The target was a SWIM-type domain-containing protein from Actinomycetota, possibly just one domain of it.

Target sequence: MTAADDPALAATYLWFERHSGWAPPDEDTLADWVADGVCRCPDDCLVATDGTCAHGLATWWRVLVDLEDGGPGARRTPTARPKKT

Starting minibinder sequence: SNPSSSARRMRLIRLLRRVIRKVKKKLRRLKRMLREAMAKGDSRKRIMELMIQIIEYKDLLEYLHRLLAAQ

Backbone model:
Amino acid sequence: MTAADDPALAATYLWFERHSGWAPPDEDTLADWVADGVCRCPDDCLVATDGTCAHGLATWWRVLVDLEDGGPGARRTPTARPKKT
Amino acid sequence: SNPSSSARRMRLIRLLRRVIRKVKKKLRRLKRMLREAMAKGDSRKRIMELMIQIIEYKDLLEYLHRLLAAQ
């Protein structure tokens, strides 16, 4: 799954290019949000952990997961990889 | 070839495990509360509310496990 396959992630990366002064939350804050099933987007909307805000932006959780997978344009190994094959 | 990429991936794995532990703890607490509510004969509304919360946390846990497995 890449940003090209996810319109909310693509919109979020464009949002970063057009805005300044944003910063990701620290890990403790992020963990607390996600453990409660929620997360903020870069524009501070609070939605479901894996959700998209009303402005079309992905949550910080989705952004950080995507960045750890290589970020914009990166290819990822599929999540469903059964052991039998 | 990319040590910082591997370090970032290991950080995500640790974060996922931490969050999964928190969610599992909440889920165990909710299941205990449901068992107690049923034993006490609490209202159907209260029991339904607990069941809904358990379903929501199970869904979150499944999502987190899929993410962890993808790493």

No measurements support the structures or outcomes below; all are computed predictions.

The predicted effect of V19→F on binding was strongly negative. In the starting design, which remained the incumbent, V19 on the binder's first helix nestled against target A31, V34 and A35. The variant could not be placed reliably on the target, suggesting that an aromatic ring was too bulky for this spot.

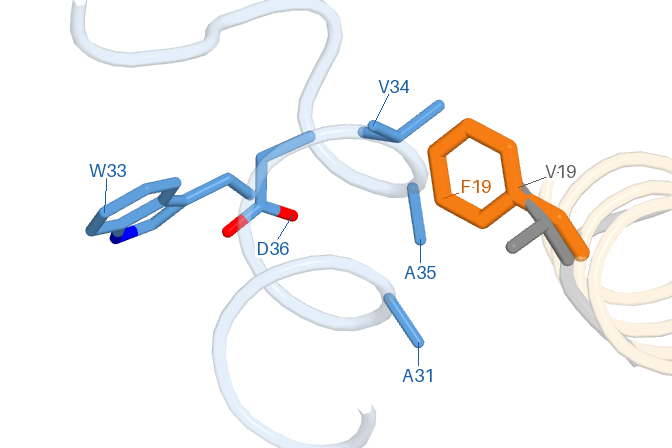
V19→F is overlaid on the incumbent's pose, with the old side chain gray, the new one orange, and target A31, W33, V34, A35 and D36 blue. These views use one predicted model apiece and draw its polar contacts as dashes; a bond that most other predictions lack is treated as absent in the text.

Once K26→Q was in the sequence, predicted affinity was lower. K26, farther along the first helix, had formed a salt bridge with target D36, and with glutamine the binding mode became uncertain. A neutral amide presumably could not replace the attraction between opposite charges.

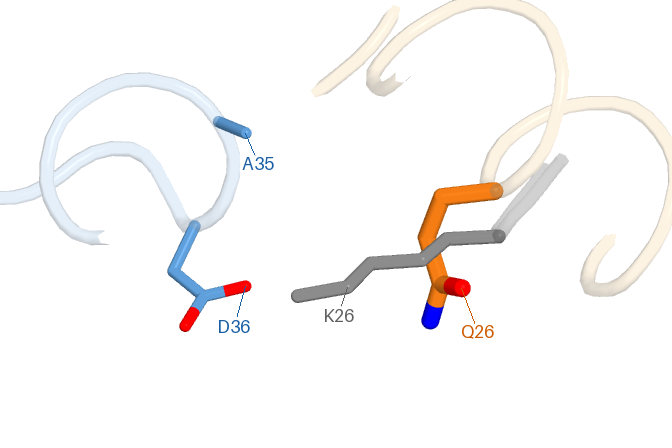
K26→Q is shown beside target A35 and D36.

Y63→F appeared to impair modelled binding severely. On the binder's second helix, Y63 had rested against target D50 and W61 and hydrogen-bonded to the latter. Phenylalanine lacks only the hydroxyl, yet no convincing complex emerged, which pointed to that group and its hydrogen bond as important.

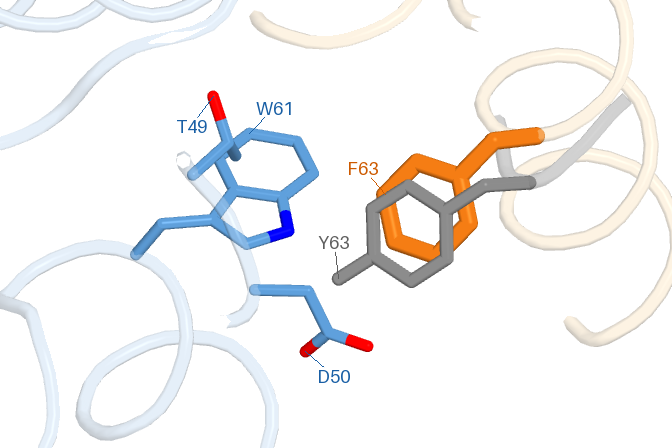
Y63→F is shown with target T49, D50 and W61.

The interface computed for Y63→E was likely far worse than the incumbent's. Tyrosine's contacts with target D50 and W61 again gave way to an uncertain placement. Polarity alone seemed insufficient: glutamate lacked the ring and would have brought a negative charge near target D50.

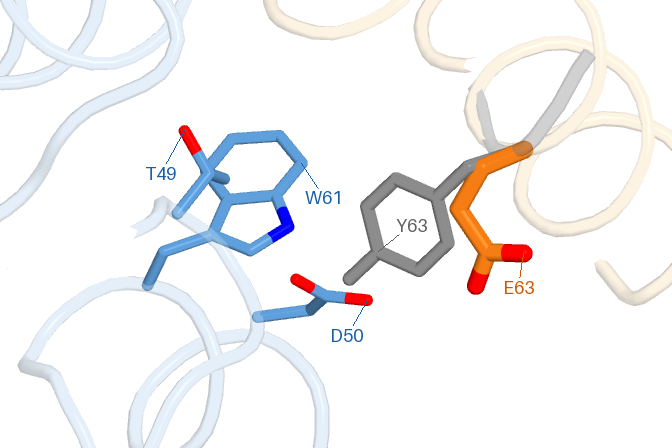
Y63→E is overlaid on the incumbent's pose near target T49, D50 and W61.

The effect of L60→N on predicted binding was strongly positive, and this variant became the incumbent. The leucine, on the second helix, had only grazed target V34, A35, G37 and T49, whereas asparagine hydrogen-bonded to the backbone of target V34 and A35. These residues lay near the end of a helix, where carbonyls often lack partners, so a small donor plausibly suited the site better than a hydrocarbon.

Elsewhere, binder Y57 gained a hydrogen bond to target D36, binder R8 gained one to the backbone of target L67, and binder K22 settled against target A31. Binder Y63 lost its packing with target D50.

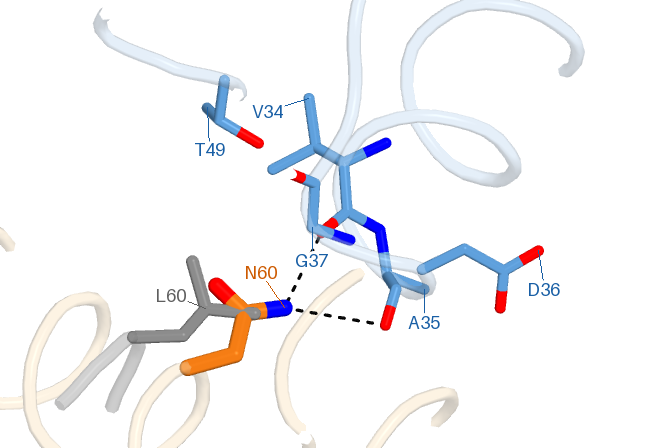
L60→N is shown with target V34, A35, D36, G37 and T49.

With R9→W added to the new incumbent, expected affinity was much lower. In that design, R9, early in the first helix, lay against target E68 and formed a salt bridge with it. Tryptophan made only a backbone hydrogen bond there, and binder R8 and R18 lost their bonds to the target backbone. Removing a positive charge beside an acidic residue probably contributed to the decline.

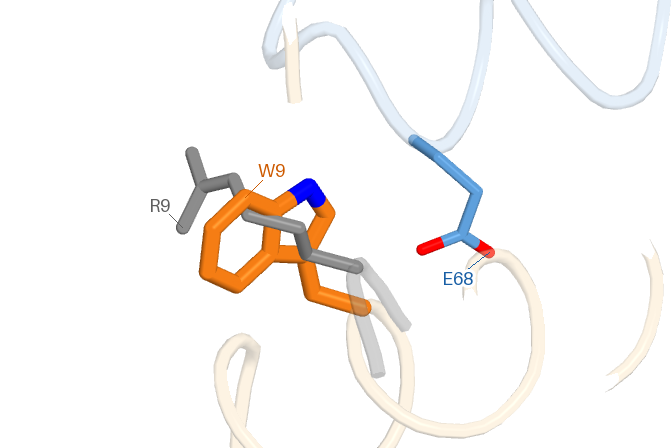
R9→W is shown next to target E68.

L15→D appeared to weaken predicted binding greatly. L15 on the first helix had made nonpolar contact with target W61 and L64, and the aspartate variant found no dependable binding position. Burying a carboxylate against such side chains would be costly, since they offer little to replace the water it sheds.

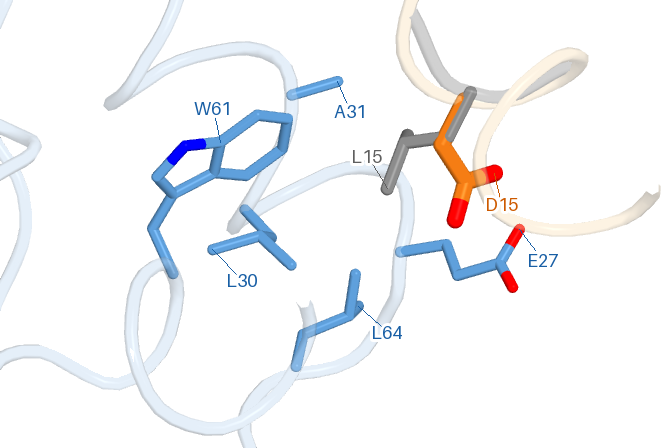
L15→D is overlaid on the incumbent's pose among target E27, L30, A31, W61 and L64.

For V23→A, the modelled interface was likely about as good as the incumbent's, and the mutation was not kept. Both side chains touched target A35 from the first helix, and binder N60 picked up contact with target G37. Valine's extra bulk apparently added little here.

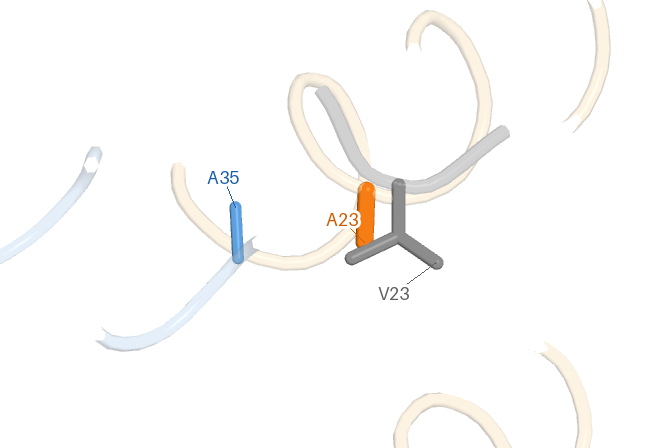
V23→A is shown facing target A35.

L16→R had a strongly negative effect on computed binding. Arginine still lay against target W61, as this first-helix leucine had, while binder R18 lost its hydrogen bond to the backbone of target E27. Those contacts hardly explained so large a drop, although a charge may have been unwelcome on the nonpolar patch.

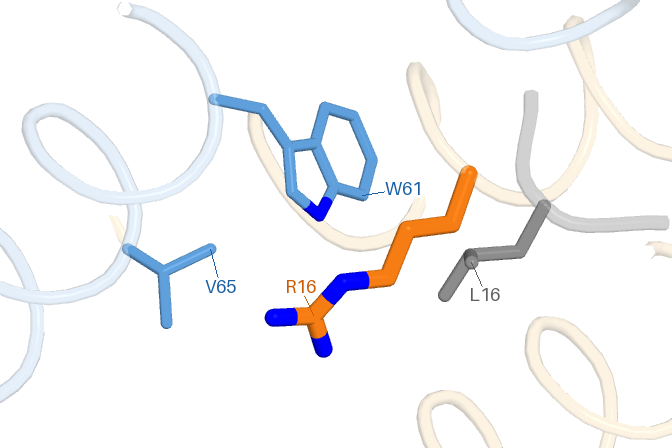
L16→R is shown with target W61 and V65.

Once K26→L was in place, expected affinity was lower. The salt bridge to target D36 vanished, and leucine merely brushed target A35 and D36. Since both a polar and a nonpolar neutral replacement had fallen short, lysine's charge seemed to be what mattered.

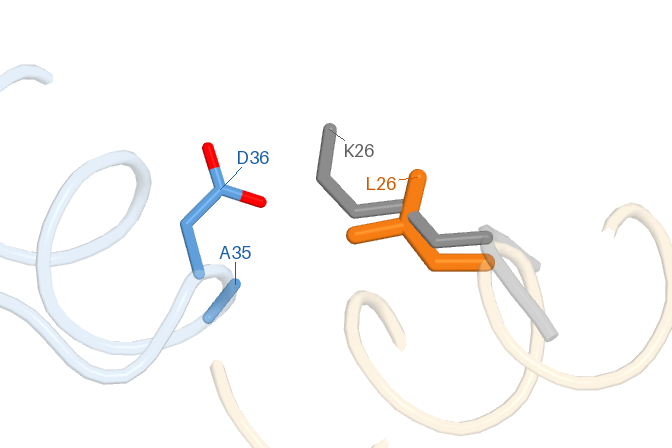
K26→L is shown beside target A35 and D36.

N60→H appeared to impair binding in the prediction. Histidine kept the hydrogen bond to the backbone of target V34 and leaned on target G37 and T49, but lost the bond to target A35. Binder R8 and Y57 also lost hydrogen bonds, while binder R18 and K26 gained packing. Taken with leucine, this suggested that reaching both backbone sites was worth more than added bulk.

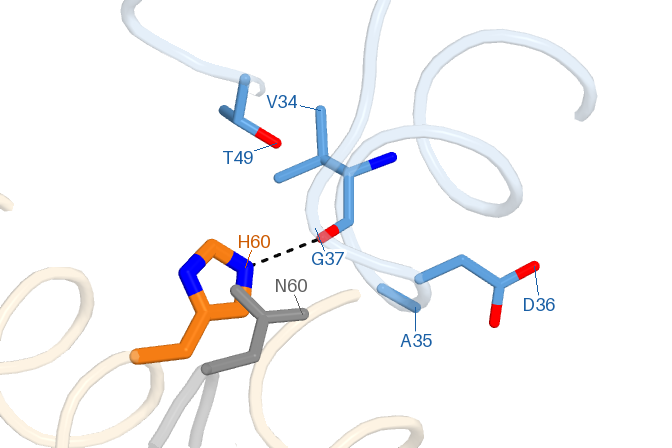
N60→H is shown with target V34, A35, D36, G37 and T49.

The predicted interface for L12→E was likely much poorer than the incumbent's. L12, on the first helix, had sat against target L64 and E68, and no trustworthy arrangement was found for the variant. Glutamate probably both spoiled the nonpolar contact and repelled target E68.

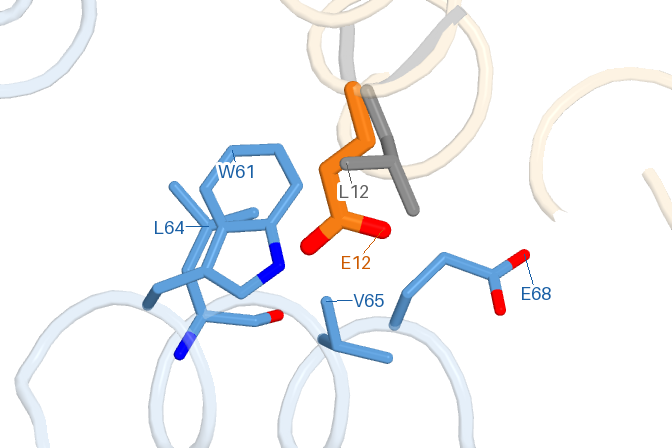
L12→E is overlaid on the incumbent's pose near target W61, L64, V65 and E68.

The computed effect of L64→V, on the binder's second helix, was negative. Leucine had only skimmed target V34 and W61, and the shorter valine made no lasting contact. Binder L15 gained contacts with target E27, L30 and A31, while binder R8 and R18 lost their bonds to the target backbone. The leucine may therefore have helped seat the helices despite touching the target so lightly.

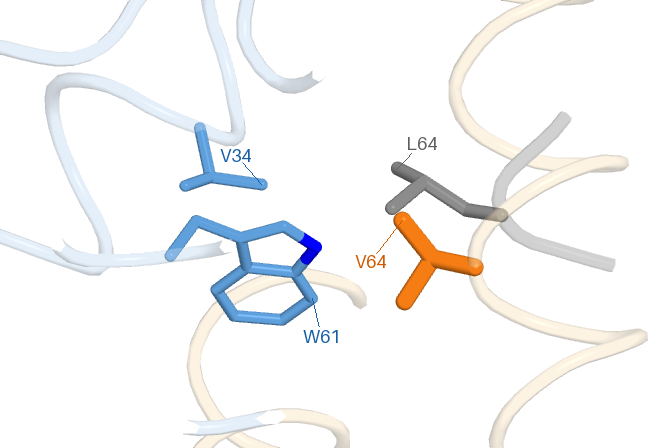
Binder L64→V is shown near target V34 and W61.

With R11→Q in the sequence, modelled affinity was lower. In the incumbent, R11 on the first helix formed a salt bridge with target E27, whereas glutamine had no consistent partner. Binder R8 and R18 again lost their bonds to the target backbone, though R18 gained packing with target D28. This acidic stretch seemed to favor a long, positively charged side chain.

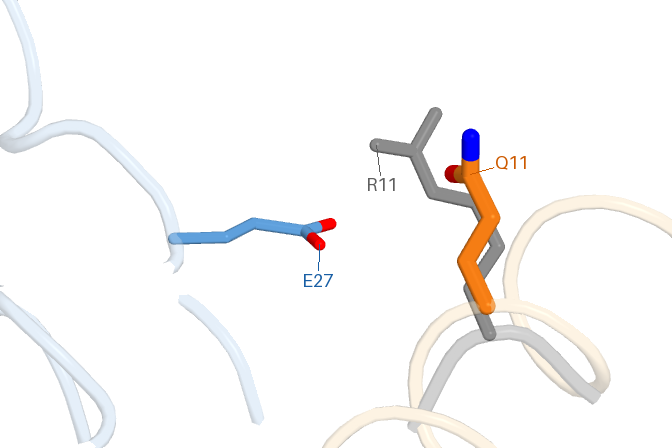
R11→Q is shown next to target E27.

V19→I appeared to improve predicted binding, and it joined L60→N in the incumbent. Isoleucine kept valine's contacts with target A31, V34 and A35 and also reached target W61. Binder L15 gained contact with target E27, while binder R8 lost its bond to the backbone of target L67. One extra carbon plausibly filled a space that phenylalanine would have crowded.

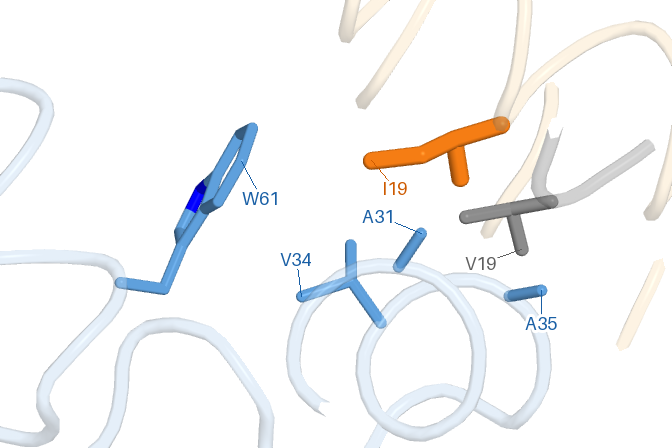
V19→I is shown among target A31, V34, A35 and W61.

The interface computed for D59→L was likely on a par with the incumbent's, so the mutation was not carried forward. Neither residue at this second-helix position engaged the target steadily, which probably explained the tolerance. Binder R8 regained its bond to the backbone of target L67, while binder R9 lost a backbone hydrogen bond to target E68.

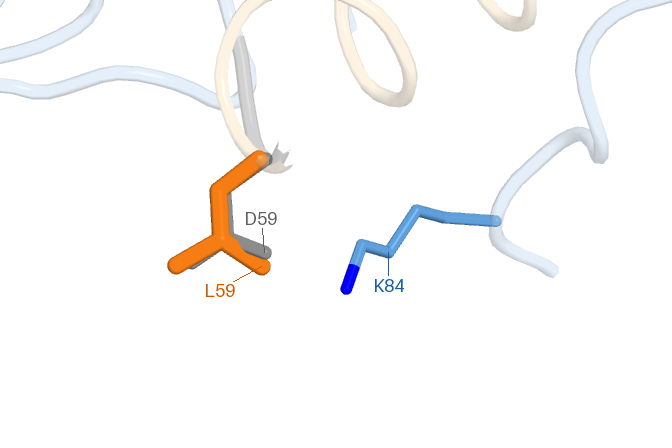
D59→L is shown with target K84.

The best design overall carried L60→N + V19→I. It had a confidently modelled interface and was predicted to bind far better than the starting design.

Final sequence: SNPSSSARRMRLIRLLRRIIRKVKKKLRRLKRMLREAMAKGDSRKRIMELMIQIIEYKDNLEYLHRLLAAQ

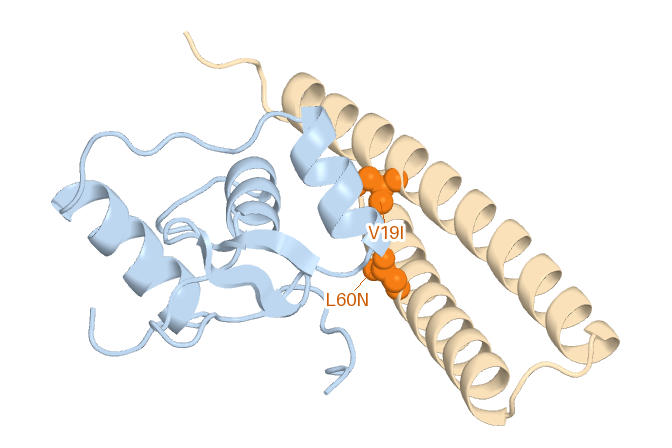
The whole final complex shows the target in pale blue and the binder in pale orange, with the side chains changed by L60→N + V19→I as orange spheres.

For this target, the predictions favored a nonpolar center bordered by positive charge. The center called for leucines at binder positions 12, 15 and 16, facing the target's W61 to E68 helix, and isoleucine at 19, spanning target A31, V34, A35 and W61. Around it, binder R9, R11 and K26 each outperformed neutral replacements near target E68, E27 and D36, respectively. Binder R8, R18 and K22 also formed salt bridges, and binder L67 covered target W61 and V65, but these four were never varied.

On the binder's second helix, the predictions favored asparagine at 60 to bond with the backbone of target V34 and A35, tyrosine at 63 to bond with target W61, and leucine over valine at 64. The binder tolerated alanine at 23 and leucine at 59. The predictions argued against acids at 12, 15 or 63, arginine at 16, phenylalanine at 19 or 63, leucine or histidine at 60, and removing the positive charges that faced the target's acidic residues.